# A nanobody against a ref(2)P-like protein

The target was a ref(2)P-like protein from the fruit fly Anastrepha ludens, possibly a single domain of it. Its binding site consisted of one face of a helix and a nearby loop.

Target sequence: MTPLKITFANAIRKLNFYIRNRPQDYECLKQQLDYHLFGRRNLPKCELELYWIDQDSDEIYVLNSDDYIVFQYKCGAEGHLFAVPKAVKNEGKET

Starting nanobody: QVQLVESGGGLVQAGGSLRLSCAASGSIFKIVYMGWYRQAPGKQREVVATSLLNGTTNYADSVKGRFTISRDNDKNTVDLQMNNLKPEDTADYYCRALTEDRGGDFYSYWGQGTQVTVSS

Modelled complex:
């Protein structure tokens, strides 16, 4: 049983919690984040940017299934992902 | 360039066993991940079992205690031993690998699949 630590932060709040059973793939990860943030915590639903911090203190984004596998390989037993609301400027949202 | 070829699928009675194998070939420096996925007709593809080079293994809840993943890093193979098979295990089974090159870049590959049918 391998947990995953999540830090969610927006301009007002910062939340830390654990997903007890680390999601095995990216789709499961997204479902668990939706449940914990927008379900249980009742935060306004939004698109999320996900990233982790590597050994060089760089932000490494998780955009797809391959990125999540790399994260799992690199982080080992002590995984920590950061979730932030996606920037207001999304493709197709500005005219 | 890497190719993955699955084998070992077939028709088996409920309660029976099968062993799937996936062999990776081509220009391989390091395989950091190998895993088994499955897709039943009309369903989304799901992860079954995974093995990271760092020793971490994981199983879907539906197969825990029945399926065992194992790797042979010398042969670049991953096997899935499937015991006590049930009709709901009927699916196409796919192998997936993530490789790392000498420069630290990662590449993802999928096999073409092998069919498993479990009859009652």
């Amino acid at each position: 049983m391998t947990p995953l630590k999540i830090t969610f932060a927006n301009a007002i709040r910062k939340l830390n919690f654990y997903i007890r059973n680390r999601p095995q793939d990216y789709e499961c990860l997204k479902q668990q984040l939706d449940y914990h943030l927008f379900g249980r915590r009742n935060l306004p639903k939004c698109e999320l940017e996900l990233y982790w911090i590597d050994q060089d203190s760089d932000e490494i984004y998780v955009l797809n299934s391959d990125d999540y596998i790399v994260f799992q390989y690199k982080c080992g037993a002590e995984g920590h992902l950061f979730a932030v609301p996606k920037a207001v400027k999304n493709e197709g949202k500005e005219t | 360039q890497v190719q993955l070829v699955e084998s070992g699928g077939g028709l088996v009675q409920a309660g029976g066993s099968l062993r799937l194998s996936c062999a990776a070939s081509g220009s391989i420096f390091k395989i950091v991940y190998m895993g088994w996925y499955r897709q039943a007709p009309g369903k989304q593809r799901e992860v079954v079992a995974t093995s990271l080079l760092n020793g971490t293994t994981n199983y879907a809840d539906s197969v825990k205690g029945r399926f065992t993943i194992s790797r042979d890093n010398d042969k670049n193979t991953v096997d899935l031993q499937m015991n006590n098979l049930k009709p709901e295990d009927t699916a196409d089974y796919y192998c997936r690998a993530l490789t790392e090159d000498r420069g630290g870049d990662f590449y993802s590959y999928w096999g073409q699949g092998t069919q498993v049918t479990v009859s009652s």

Residues are numbered sequentially along each chain, not by an antibody scheme. The target's helix presented polar S65 and acidic D66, then hydrophobic I69 and V70, then Q72, Y73 and K74. Its loop supplied Q24 and D25.

Every structure and outcome came from computer prediction, with nothing measured in a laboratory. Each design made one or two swaps in the reference, the best nanobody so far, and was compared with it.

## 1. Y33->W

In the starting nanobody, Y33 of CDR1 rested against target I69. Swapping it for tryptophan made the modelled interaction far weaker, and no reliable complex emerged. The larger ring may not have fitted against the helix.

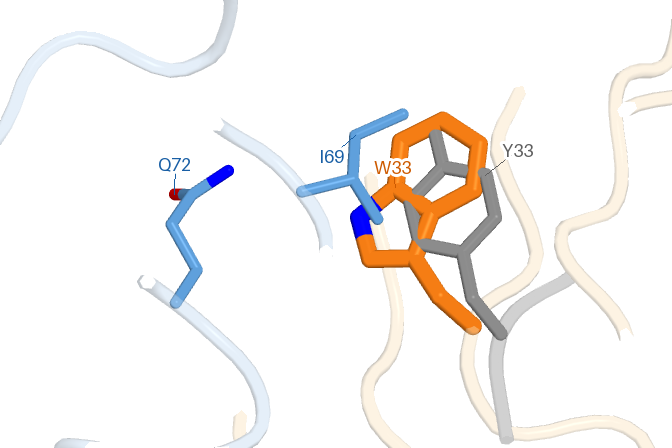
Y33->W near target I69 and Q72, with the old side chain gray, the new one orange and target residues blue. Here and below, any dashes link polar atoms that lie close in one sampled model; the discussion ignores those that don't recur across predictions.

## 2. Y33->R/N58->D

Charges replaced binder Y33, which touched target I69, and N58 in CDR2, which touched target Q24. Predicted affinity decreased sharply, leaving no dependable binding mode. Arginine was a doubtful partner for isoleucine, but either swap could have been responsible.

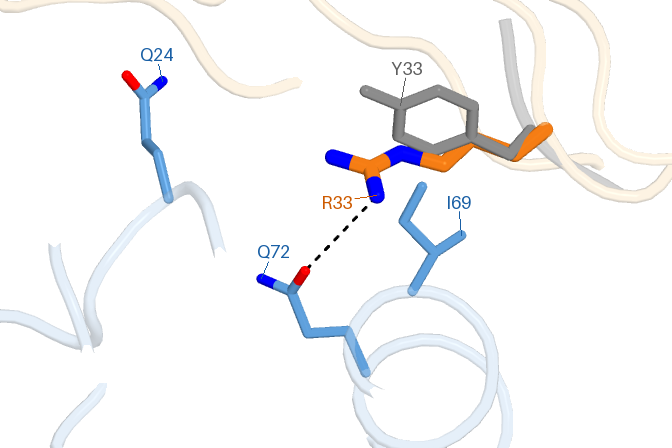
Y33->R with target Q24, I69 and Q72.

## 3. N58->S

Binder N58, lying against target Q24, was shortened to serine. The modelled interaction got stronger, and this design became the reference. S58 kept the contact and added a hydrogen bond to Q24, suggesting that its hydroxyl was better placed to meet the glutamine amide.

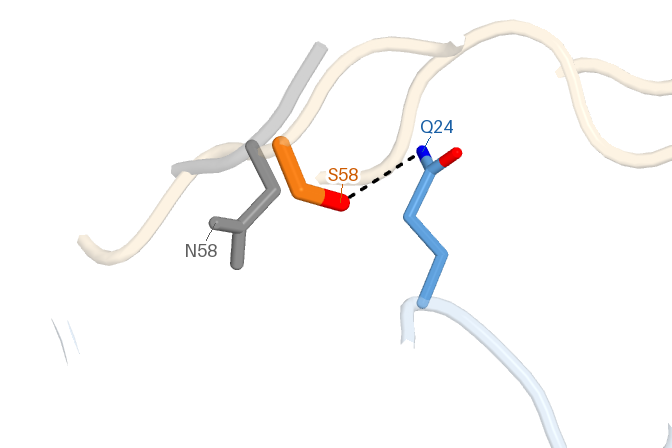
N58->S beside target Q24.

## 4. R96->M

Methionine replaced R96 of CDR3, which had formed a hydrogen bond with target S65 and a salt bridge with D66. Predicted affinity decreased. M96 only grazed target D66 and I69, and its uncharged chain probably could not make up for the lost polar bonds.

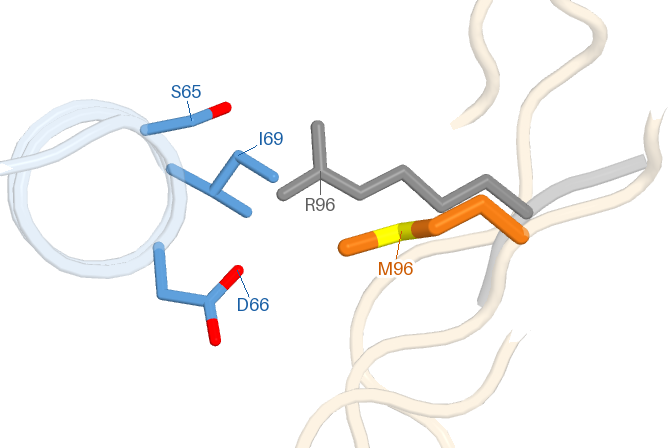
R96->M with target S65, D66 and I69.

## 5. L52->W

L52 in CDR2, which lay against target Q72 and Y73, became tryptophan. The swap was expected to hurt. W52 kept both partners and reached target I69, while binder R96 also gained I69 and binder L98 exchanged target D66 for V70. These contacts did not explain the decline, although the bulky ring may have shifted the fit.

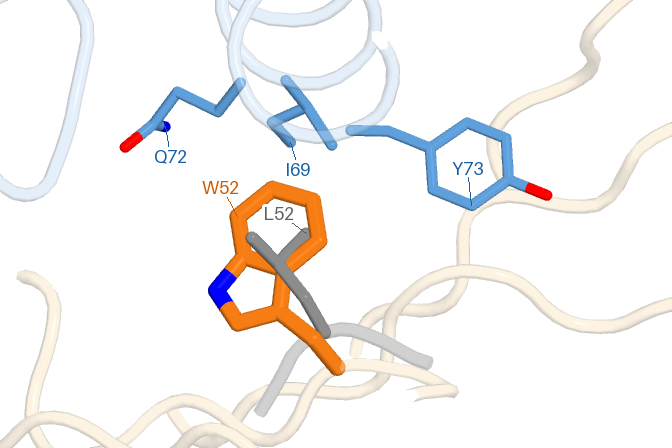
L52->W with target I69, Q72 and Y73.

## 6. S108->W

S108 of CDR3, hydrogen-bonded to target D66, was changed to tryptophan. The modelled interaction weakened greatly, and the nanobody could not be placed with confidence. Loss of the hydroxyl, crowding or both were plausible causes.

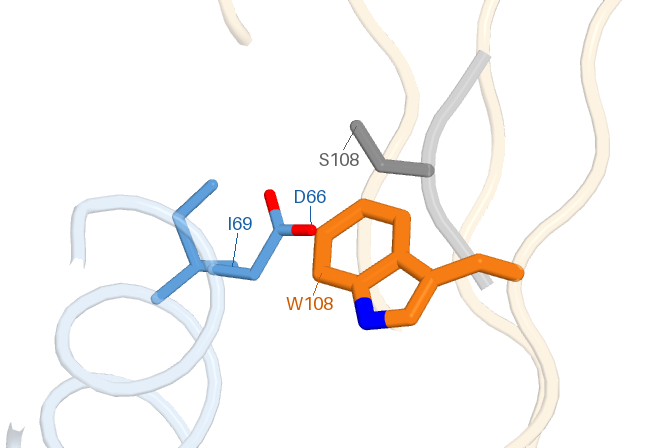
S108->W near target D66 and I69.

## 7. S58->I/S108->D

Two binder serines were replaced together: S58, bonded to target Q24, and S108, bonded to target D66. Predicted affinity fell steeply, with no trustworthy arrangement of the chains. An isoleucine side chain cannot hydrogen-bond, and aspartate would probably repel D66, but the two effects were not separated.

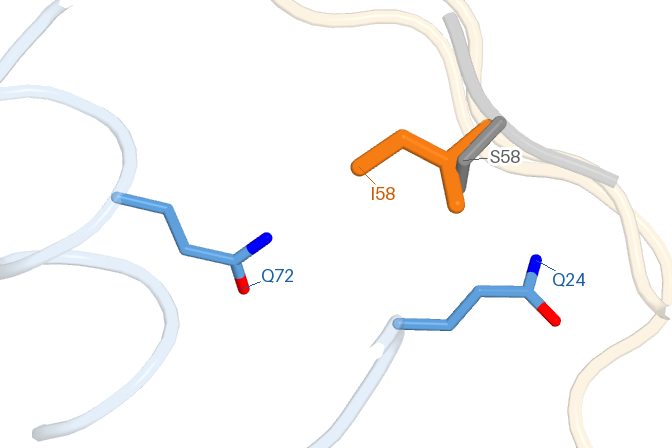
S58->I laid onto the earlier design's pose, with target Q24 and Q72.

## 8. S108->I

Binder S108, the partner of target D66, next became isoleucine. This was expected to hurt badly, and no convincing complex formed. Since isoleucine is much smaller than tryptophan, the position seemed to need either the hydroxyl itself or a very small residue.

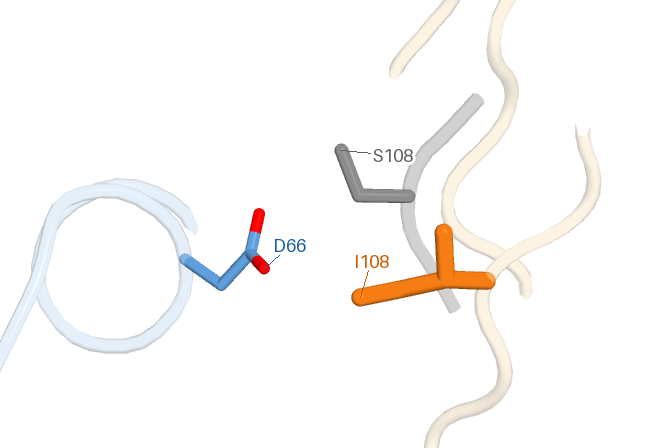
S108->I beside target D66.

## 9. L98->K

Lysine took the place of L98 in CDR3, which contacted target D66 and I69. The modelled interaction became much weaker and its geometry uncertain. Lysine might in principle have paired with D66, but nonpolar packing against I69 apparently mattered more.

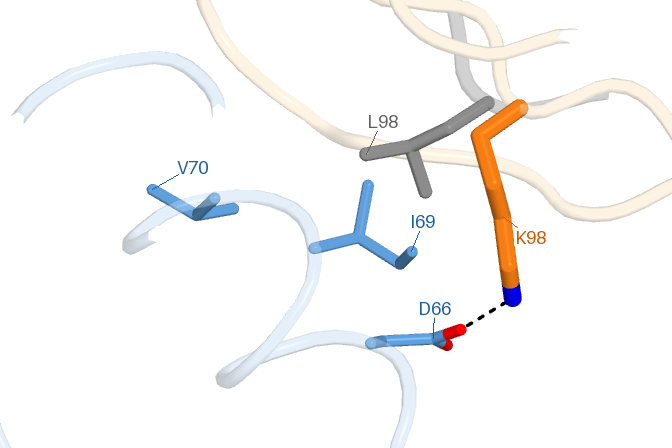
L98->K with target D66, I69 and V70.

## 10. L52->K

Binder L52, next to target Q72 and Y73, was also changed to lysine. A large decrease in predicted affinity followed, with no settled binding mode. Burying a charge against this part of the helix was probably costly.

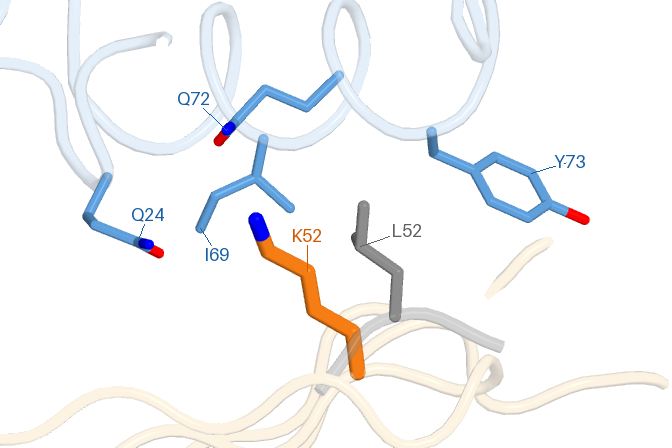
L52->K with target Q24, I69, Q72 and Y73.

## 11. L52->F/T56->D

This design altered two CDR2 residues: L52, which touched target Q72 and Y73, and T56, which had no consistent partner. Predicted affinity increased, and both swaps entered the reference.

F52 spanned target I69, Q72 and Y73, binder R96 gained contact with I69, and D56 remained without a steady partner. Phenylalanine may have filled the space more comfortably than tryptophan, which had reached the same residues. Neither swap was tested alone, however, so the credit belonged to the pair.

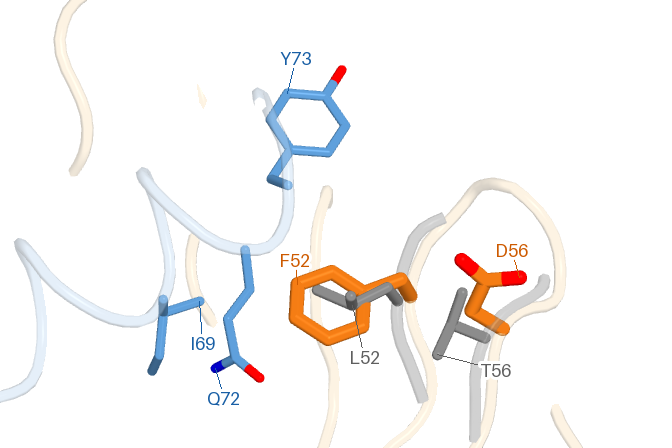
L52->F/T56->D with target I69, Q72 and Y73.

## 12. Y33->S/S108->A

Smaller residues replaced binder Y33, on target I69, and binder S108, bonded to target D66. The pair was expected to hurt severely, and it yielded no reliable structure of the complex. Losing either the aromatic surface or the bond to D66 could have accounted for this.

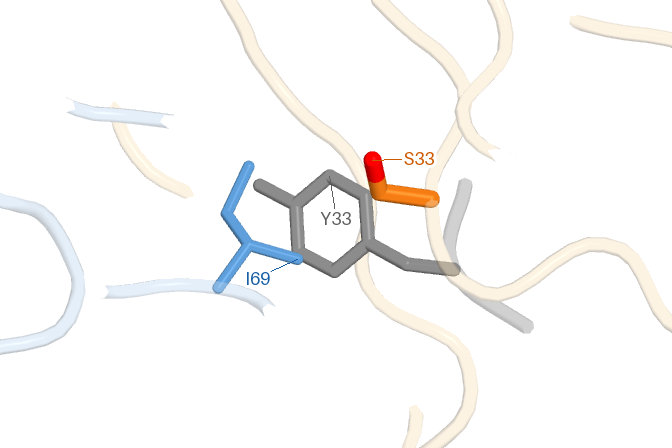
Y33->S beside target I69.

## 13. V32->H/F52->Q

Binder V32 touched target Y73, and binder F52 covered I69, Q72 and Y73. With both made more polar, the modelled interaction got far weaker and no clear placement remained. The likely cost was the nonpolar cover around Y73, though each swap's share was unknown.

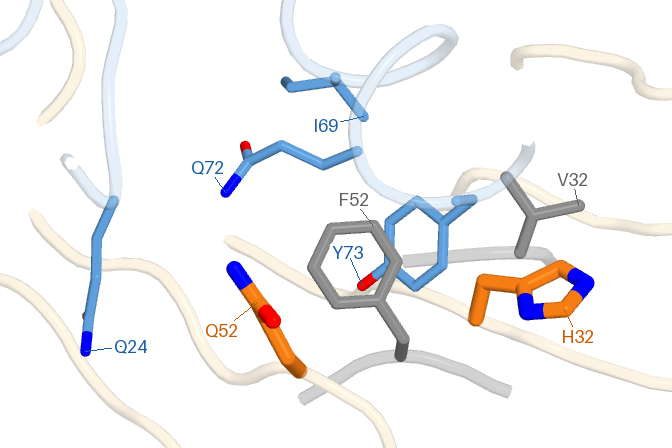
V32->H/F52->Q with target Q24, I69, Q72 and Y73.

## 14. F106->L

F106 of CDR3, nestled against target V70 and Y73, was reduced to leucine. Predicted affinity dropped sharply, and the new contacts could not be trusted. Hydrophobicity alone appeared insufficient here, perhaps because a broad, flat ring was needed to meet both residues.

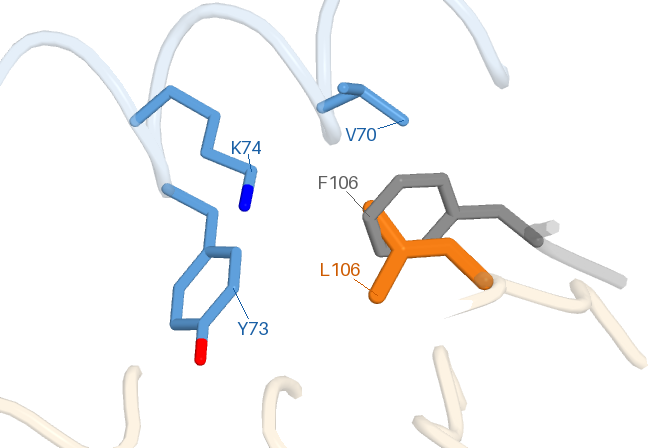
F106->L with target V70, Y73 and K74.

## 15. K30->V/F52->V

Valines replaced K30 of CDR1, which only brushed target Y73, and binder F52, which spanned I69, Q72 and Y73. The modelled interaction was much weaker.

V30 had no lasting contact, and V52 retained only Y73. New hydrogen bonds from binder D56 to target T2 and from binder E100 to target Y73 did not compensate. Reduced packing at position 52 was a plausible cause, although it was not isolated.

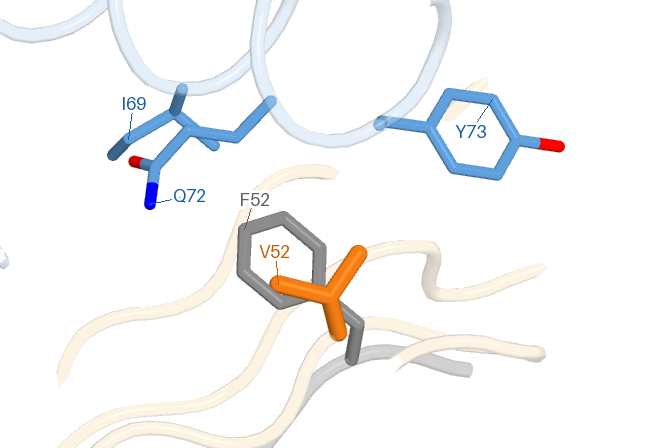
F52->V with target I69, Q72 and Y73.

## 16. N54->Q

N54 in CDR2 had bonded to the backbone of target Y73 in the starting design but had no steady contact in the current reference. Lengthening it to glutamine was expected to help, and the swap was carried forward. Q54 formed that backbone hydrogen bond and also lay against Y73, probably because the extra methylene gave its amide the necessary reach.

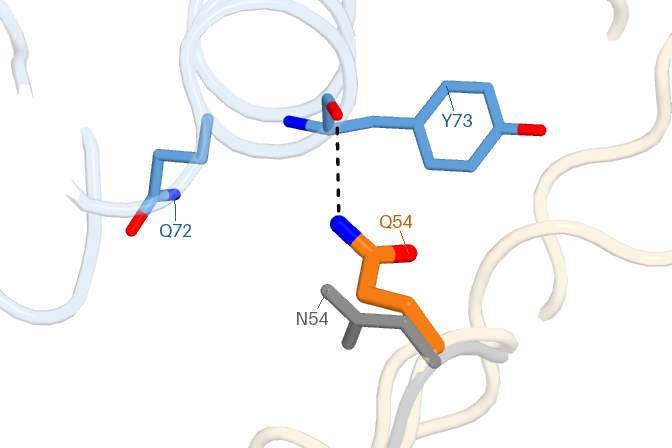
N54->Q with target Q72 and Y73.

## 17. L53->D/F106->G

Binder L53, which skimmed target Y73, became aspartate, while binder F106, now touching V70, Y73 and K74, became glycine. Predicted affinity decreased greatly, and no credible complex remained. Removing the ring was a likely cause given design 14, but the new charge may have contributed.

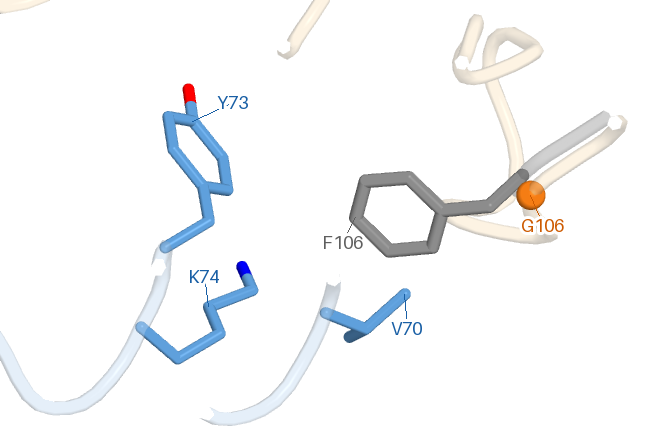
F106->G laid onto the earlier design's pose, with target V70, Y73 and K74.

## 18. I31->L

I31 of CDR1, which made no consistent contact with the target, was exchanged for leucine. The modelled interaction was essentially unchanged, so the reference was kept. L31 also lacked a partner, as suited a conservative swap outside the contact surface.

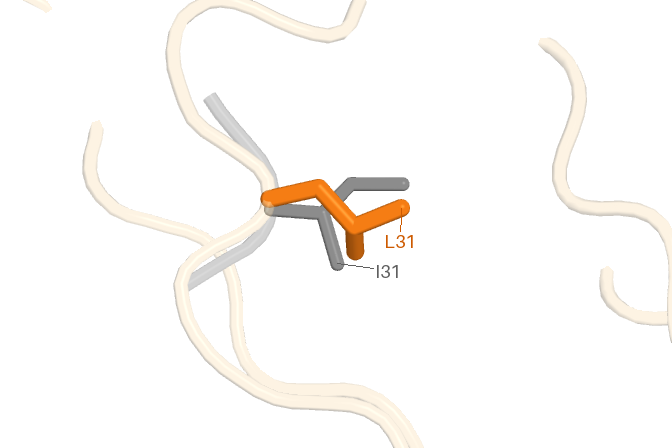
I31->L, with no target residue close enough to be drawn.

## 19. F29->Y/L98->M

Binder F29 had no regular target partner, whereas binder L98 contacted D66 and I69. Swapping them for tyrosine and methionine left predicted affinity about the same, and neither swap was retained. Y29 stayed unengaged, while M98 kept both contacts and added target V70. Unlike lysine, methionine seemed to preserve the nonpolar packing.

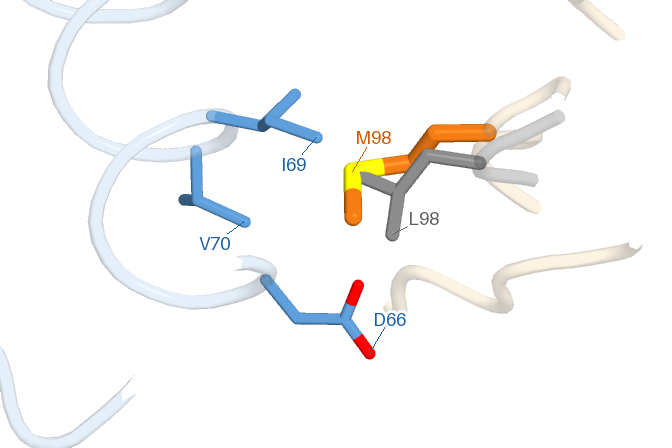
L98->M with target D66, I69 and V70.

## The resulting nanobody

The best overall was design 16, which carried L52->F/N54->Q/T56->D/N58->S, all in CDR2. Its modelled interaction was far stronger than that of the starting nanobody, although confidence in the predicted interface was only moderate.

Final sequence: QVQLVESGGGLVQAGGSLRLSCAASGSIFKIVYMGWYRQAPGKQREVVATSFLQGDTSYADSVKGRFTISRDNDKNTVDLQMNNLKPEDTADYYCRALTEDRGGDFYSYWGQGTQVTVSS

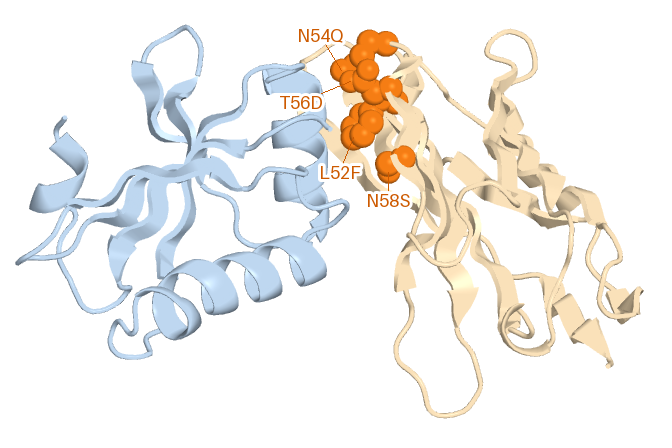
The whole final complex, with the target pale blue, the binder pale orange and the side chains that differ from the start as orange spheres.

## What the target wants from a binder

The predictions favored nonpolar cover over target I69, V70 and Y73. This came from phenylalanine at binder positions 52 and 106, tyrosine at 33, valine at 32, and leucine or possibly methionine at 98. Size appeared to matter as well as hydrophobicity, since tryptophan at 33 or 52 and leucine at 106 all lowered predicted affinity.

Around that patch, the predictions favored polar groups of suitable length. Binder R96 met target S65 and D66, binder S108 bonded to D66, binder Q54 reached the backbone of Y73, and binder S58 bonded to Q24 in the loop. Aspartate at binder position 56 was retained, but its own contribution remained unknown.

The predictions argued against lysine at binder positions 52 and 98, against shrinking the aromatic residues, and against giving target D66 hydrophobic partners in place of its arginine and serine.